Biochemist: What does the starting design look like on its target, a YbgC/FadM family acyl-CoA thioesterase from Cellvibrionales?

Target: MNDFDMKARVYIEDTDAGGIVYYANYLRFMERARTEFFRRLGYLKPALFNGFQFVVRDVSVRYLKPAFLDDELSISVALIGVSRFAFEMSQEIHRFDERLVIGFVKSVCVEEKNKRLTKMPNKLFELLQSHTIQ

Starting nanobody: EVQLVESGGGLVQPGGSLRLSCAASGFTVNKNLMSWVRQAPGKGLEWIGRIVYNARPYYNPSLQSLVTISRDNSKNTLYLQMNSLRAEDTATYYCARLSFKHYLEPDYWGQGTTVTVSS

Folding the sequences together gives this model.
Amino acid sequence: MNDFDMKARVYIEDTDAGGIVYYANYLRFMERARTEFFRRLGYLKPALFNGFQFVVRDVSVRYLKPAFLDDELSISVALIGVSRFAFEMSQEIHRFDERLVIGFVKSVCVEEKNKRLTKMPNKLFELLQSHTIQ
Amino acid sequence: EVQLVESGGGLVQPGGSLRLSCAASGFTVNKNLMSWVRQAPGKGLEWIGRIVYNARPYYNPSLQSLVTISRDNSKNTLYLQMNSLRAEDTATYYCARLSFKHYLEPDYWGQGTTVTVSS
Repeated sequence: MNDFDMKARVYIEDTDAGGIVYYANYLRFMERARTEFFRRLGYLKPALFNGFQFVVRDVSVRYLKPAFLDDELSISVALIGVSRFAFEMSQEIHRFDERLVIGFVKSVCVEEKNKRLTKMPNKLFELLQSHTIQ
Repeated sequence: EVQLVESGGGLVQPGGSLRLSCAASGFTVNKNLMSWVRQAPGKGLEWIGRIVYNARPYYNPSLQSLVTISRDNSKNTLYLQMNSLRAEDTATYYCARLSFKHYLEPDYWGQGTTVTVSS
């Protein structure tokens, strides 16, 4: 399997007055899913913050249908491209069979101290290459 | 109903170029992950590349200098431009739609279009 899903429940804090998820909060669901993707690969807090970090450079999101209070969402992550300096992911959010959101994220690797572009550690790069979909 | 129809195949001389088309109906190509795959006679499937929602293409590294994937959203059509063709590029070329519900495997395929590279 080259993909990953995370489940999340929509709570009242995620919604606006109409019981619909506020559009910006989909980005938070997407971010959590990316974090859990890395956790599955063995990269916990130290790896994500130990001398380097990934910073989001580009995000593209298309909102197809709203999510509602108490919905259970499935947030997918697929690693679609990787270089020594960056990775790119496709993400979708579903409610059961229903596709609600489609998205793209590009993140770049930077030195934690100075935020300059840096190569990710070689072991991480090779691991991400092996998990990149075709 | 979802349909994918490839066209543009044919006989081409070595060193030549060819553009294949994949007309989609029943869904919108720019809301889906789309892929090109080929199968040479007697061989398995070989992934060529894919194009994602924002039109960014991703290629098989062994082919990336020879191919370009693009799309025309107004025609709901995917393209594969191939250059500097060699005999080993002889194959049936398919477009496919990928789905997260199928673990990013194709859920719909076209019938394919055959490219023959020969003198």

Structural biologist: With each chain numbered sequentially, the binder's CDR2 residues Y53, R56 and Y58 and CDR3 residue F100 lie against the target's strands. Binder W47, R50 and L104 meet the target's tail, I133 and Q134, while CDR1 reaches target R62 and R99. All structures and outcomes here are predictions, and real binding may differ.

Biochemist: How would you classify F100Y: affinity-enhancing, affinity-reducing or neutral?

Structural biologist: Strongly affinity-reducing, by prediction. F100 rests against target S76, A78, S90 and E92, whereas the mutant cannot be placed reliably. The added hydroxyl may lack room or a hydrogen-bond partner.

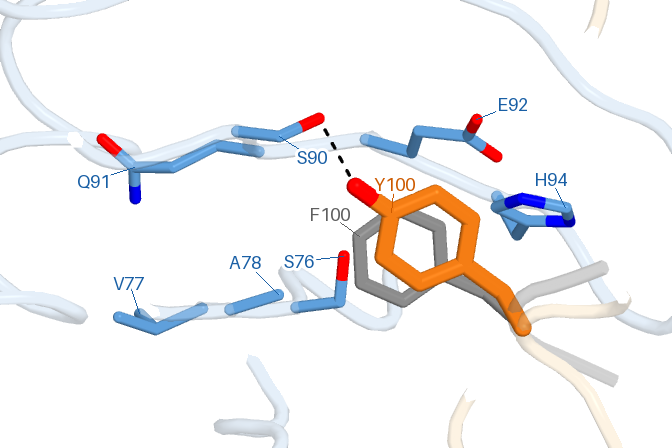
F100Y beside target S76, A78, S90 and E92, with the old side chain gray, the new one orange and target residues blue. Dashes in these pictures mark polar contacts in a single prediction; the description keeps to bonds found in a majority of the models.

Biochemist: Could L104G boost binding?

Structural biologist: No, predicted binding falls sharply. L104 in CDR3 leans on target I133, and with glycine no dependable pose emerges. Losing that hydrophobic contact and loosening the loop could both contribute.

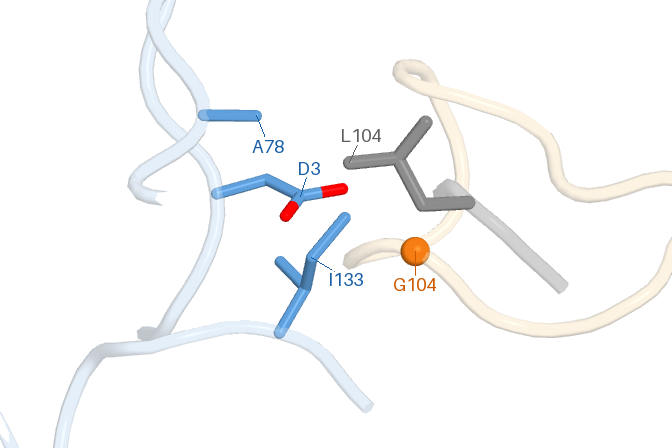
L104G with target D3, A78 and I133.

Biochemist: Should I prioritize Y58R?

Structural biologist: No, expect much weaker binding. Y58 lies over target I80 and G81 and hydrogen-bonds to E88. Arginine could in principle pair with that glutamate, yet the pose becomes uncertain, suggesting that charge cannot replace the ring's fit.

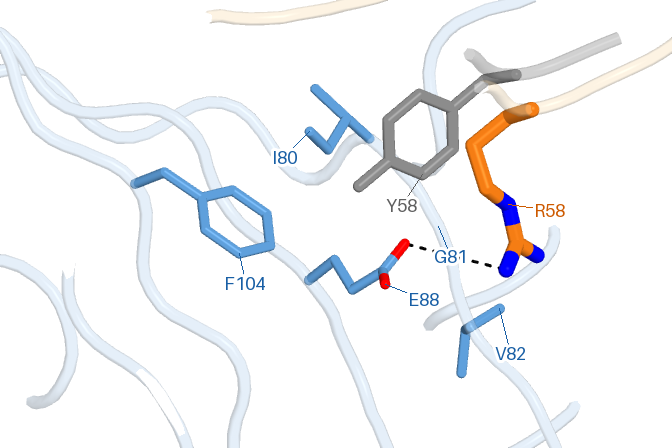
Y58R near target I80, G81 and E88.

Biochemist: Does V52Q make this a weaker binder?

Structural biologist: Yes, far weaker in the prediction. V52 in CDR2 only grazes target I80 and S90, but the mutant has no convincing placement. A longer, polar side chain probably suits this partly hydrophobic spot poorly.

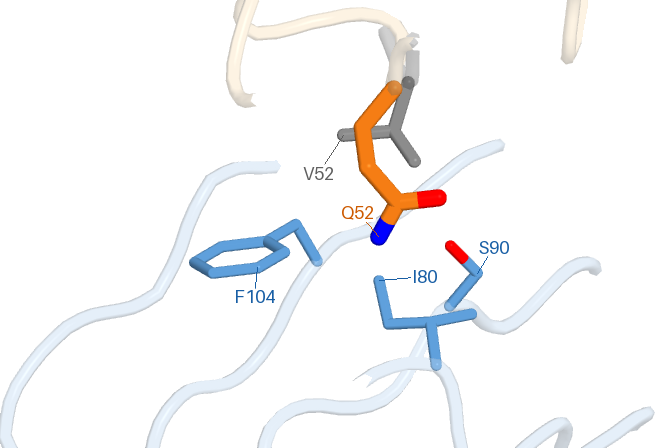
V52Q laid onto the earlier design's pose, with target I80, S90 and F104.

Biochemist: Is Y53F likely to harm binding?

Structural biologist: No, it is predicted to help, and it becomes the incumbent. Y53 hydrogen-bonds to target E92 and touches I102 and G103. Phenylalanine gives up E92, keeps the others and adds target S60, V61, R62 and F104. Binder N54 also gains a hydrogen bond to target S60, and binder F100 reaches target Q91. Removing the hydroxyl seems to let the ring settle across the strands.

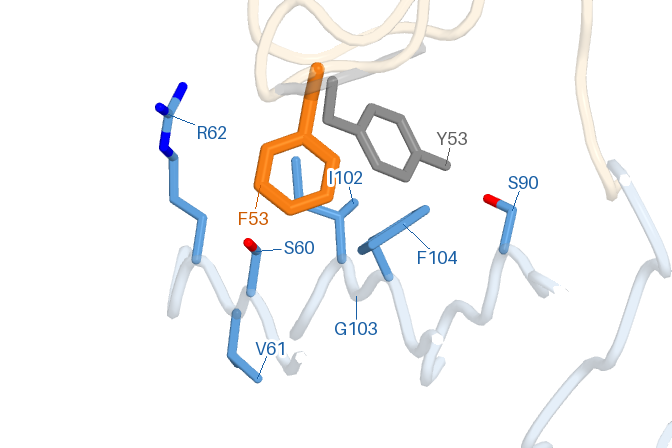
Y53F among target S60, V61, R62, I102, G103 and F104.

Biochemist: How would you classify F53D?

Structural biologist: As greatly reducing predicted affinity. The ring's broad contact, from target S60 to F104, gives way to an unresolved pose. Aspartate is probably too short to cover that patch, and its charge costly to bury.

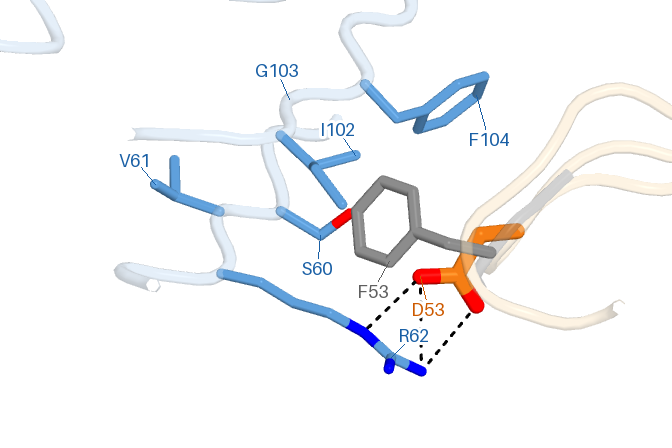
F53D with target S60, R62, I102 and F104.

Biochemist: Could V52I boost binding?

Structural biologist: Yes, modelled binding improves, so it joins Y53F in the incumbent. Valine only skims target I80 and F104, while isoleucine sits against both. Its extra carbon plausibly fills a hydrophobic gap without glutamine's polarity.

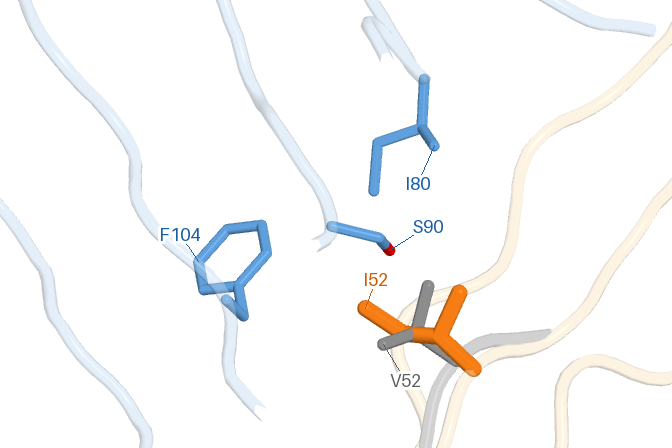
V52I beside target I80, S90 and F104.

Biochemist: Should I prioritize R50I/L98G/F100W?

Structural biologist: No, computed binding drops steeply. R50 hydrogen-bonds to the target backbone at I80, I133 and Q134, binder L98 brushes target Q134, and F100 covers the patch around target A78 and S90. The mutant's placement is unreliable. Lost hydrogen bonds, a looser CDR3 or an oversized ring could each be responsible.

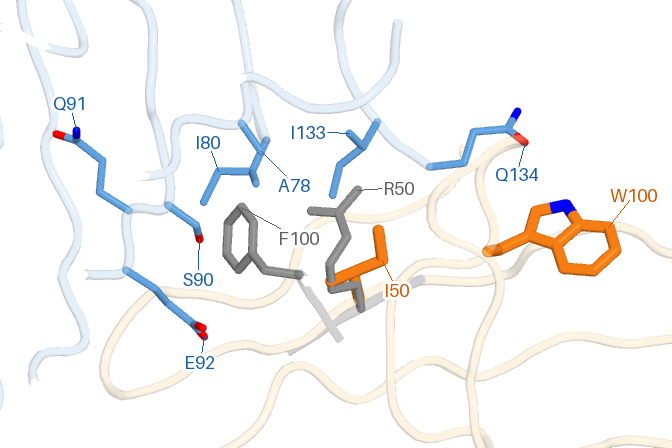
F100W and R50I laid onto the earlier design's pose, with target A78, I80, S90, I133 and Q134.

Biochemist: Does Y103P weaken binding?

Structural biologist: Yes, it is predicted to. Y103 in CDR3 contacts target D3; proline touches target M1 instead, and binder L104 gains a backbone hydrogen bond to D3. These contacts do not readily explain the decline.

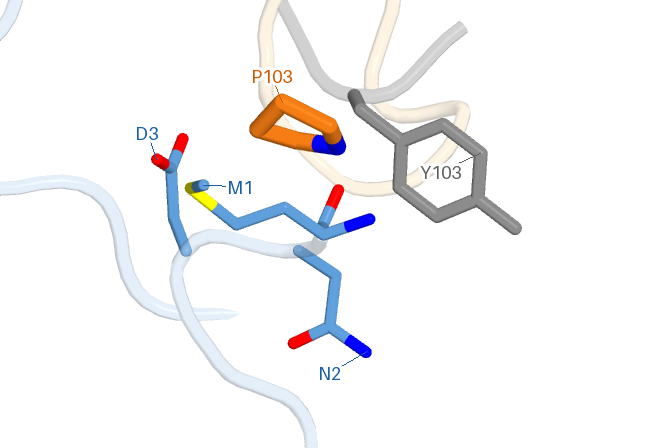
Y103P near target M1, N2 and D3.

Biochemist: Is Y58H likely to be harmful?

Structural biologist: Yes, the predicted harm is large. Tyrosine engages target I80, G81 and E88, but histidine leaves the docking in doubt. Its smaller, more polar ring may be unable to cover that surface and reach the glutamate together.

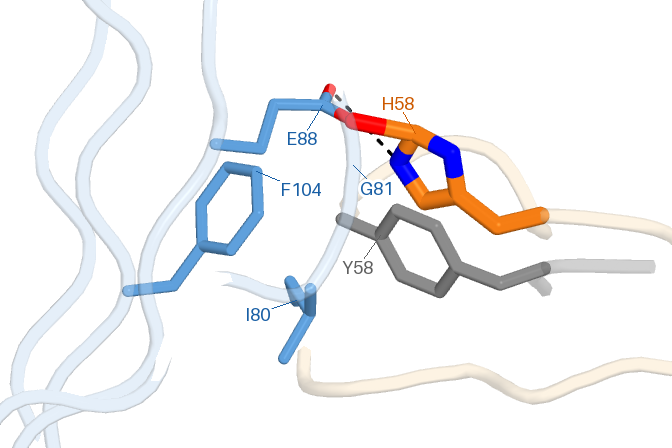
Y58H with target I80, G81, E88 and F104.

Biochemist: Which class does L104H fall into?

Structural biologist: Strongly affinity-reducing, as modelled. Like leucine, histidine contacts target I133, but binder F100 loses target S76 and A78. The substitution may shift CDR3, so keeping a local contact need not preserve its neighbours.

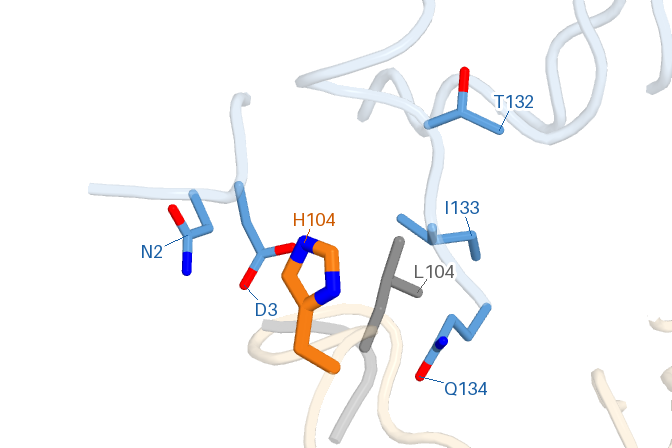
L104H with the old binder laid onto the new pose, near target D3, I133 and Q134.

Biochemist: Could R50T/I52G/Y58M boost binding?

Structural biologist: No, binding is expected to be far weaker, and no trustworthy pose remains. The replaced CDR2 residues all meet target I80; R50 also holds the target's tail, I52 touches target F104, and Y58 bonds to target E88. Dismantling that cluster is the likely cause, though the individual costs cannot be separated.

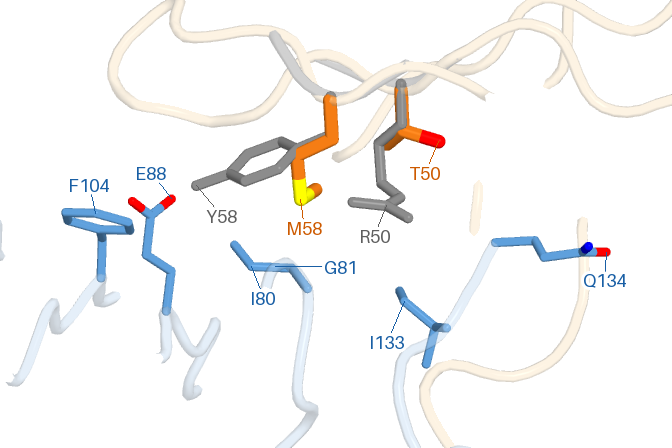
Y58M and R50T laid onto the earlier design's pose, with target I80, E88, I133 and Q134.

Biochemist: Would you prioritize N30S/K31S/F53Y?

Structural biologist: No, predicted binding falls. Binder positions 30 and 31 keep their backbone hydrogen bonds to target R62 and R99, respectively, and S31 trades contact with target L64 for a hydrogen bond to R62. Y53 bonds to the backbone of target F104 but leaves S60, V61 and R62, while binder N54 stops resting on S60. That lost packing may outweigh the new bonds.

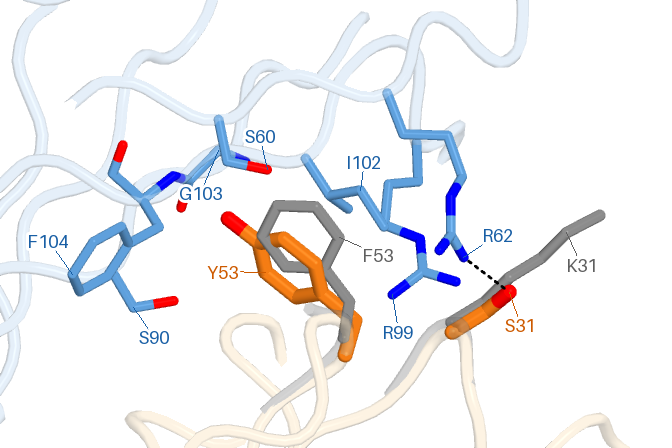
F53Y and K31S with target S60, R62, R99, I102 and F104.

Biochemist: Does F53Y alone make a weaker binder?

Structural biologist: Yes, according to the prediction. The ring retains only target I102 and G103, and binder N54 again loses its packing against target S60. The hydroxyl is therefore enough to cause a decline without the CDR1 substitutions, probably by displacing the ring.

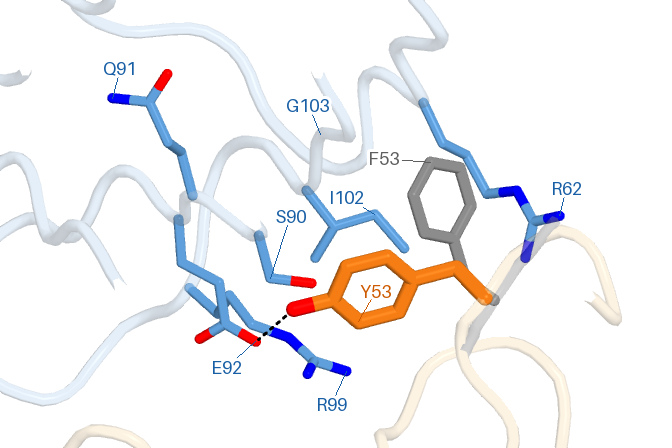
F53Y near target R62, E92, I102 and G103.

Biochemist: Is K31S/P57T/Y103P likely to be harmful?

Structural biologist: No, it is predicted to be beneficial and becomes the incumbent. S31 again exchanges target L64 for a hydrogen bond to R62, keeping its backbone bond to R99. Binder position 57 has no stable target contact before or after. P103 only brushes target D3, where tyrosine rests, while binder L104 gains a backbone hydrogen bond to D3. Since Y103P alone does worse, the benefit presumably involves K31S, P57T or the combination, but neither is isolated.

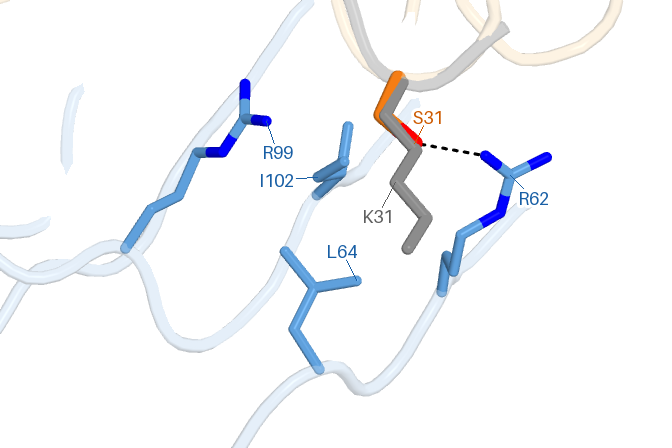
K31S beside target R62, L64, R99 and I102.

Biochemist: Which design ranks best overall?

Structural biologist: The one carrying K31S/V52I/Y53F/P57T/Y103P. Its predicted binding is far better than the start's, and its interface is modelled with confidence.

Final sequence: EVQLVESGGGLVQPGGSLRLSCAASGFTVNSNLMSWVRQAPGKGLEWIGRIIFNARTYYNPSLQSLVTISRDNSKNTLYLQMNSLRAEDTATYYCARLSFKHPLEPDYWGQGTTVTVSS

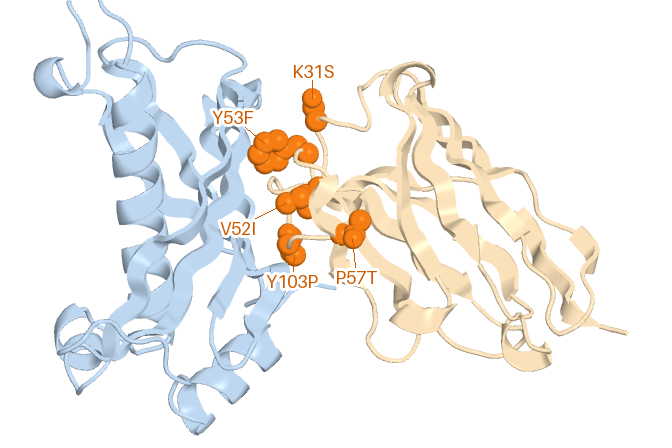
The final complex, with the target pale blue, the binder pale orange and side chains that differ from the start as orange spheres.

Biochemist: So what does this target want from a binder?

Structural biologist: The predictions favor closely fitted hydrophobic side chains: binder I52 against target I80 and F104, F53 across target S60–R62 and I102–F104, F100 over target A78 and S90, and L104 on target I133. They also favor keeping Y58, with its hydrogen bond to target E88. Binder R50 bonding to the target's backbone and S31 bonding to target R62 look useful, although both change only in combinations.

They disfavor a ring hydroxyl at binder position 53 or 100, glutamine at 52, aspartate at 53, arginine or histidine at 58, glycine or histidine at 104, and proline at 103 on its own.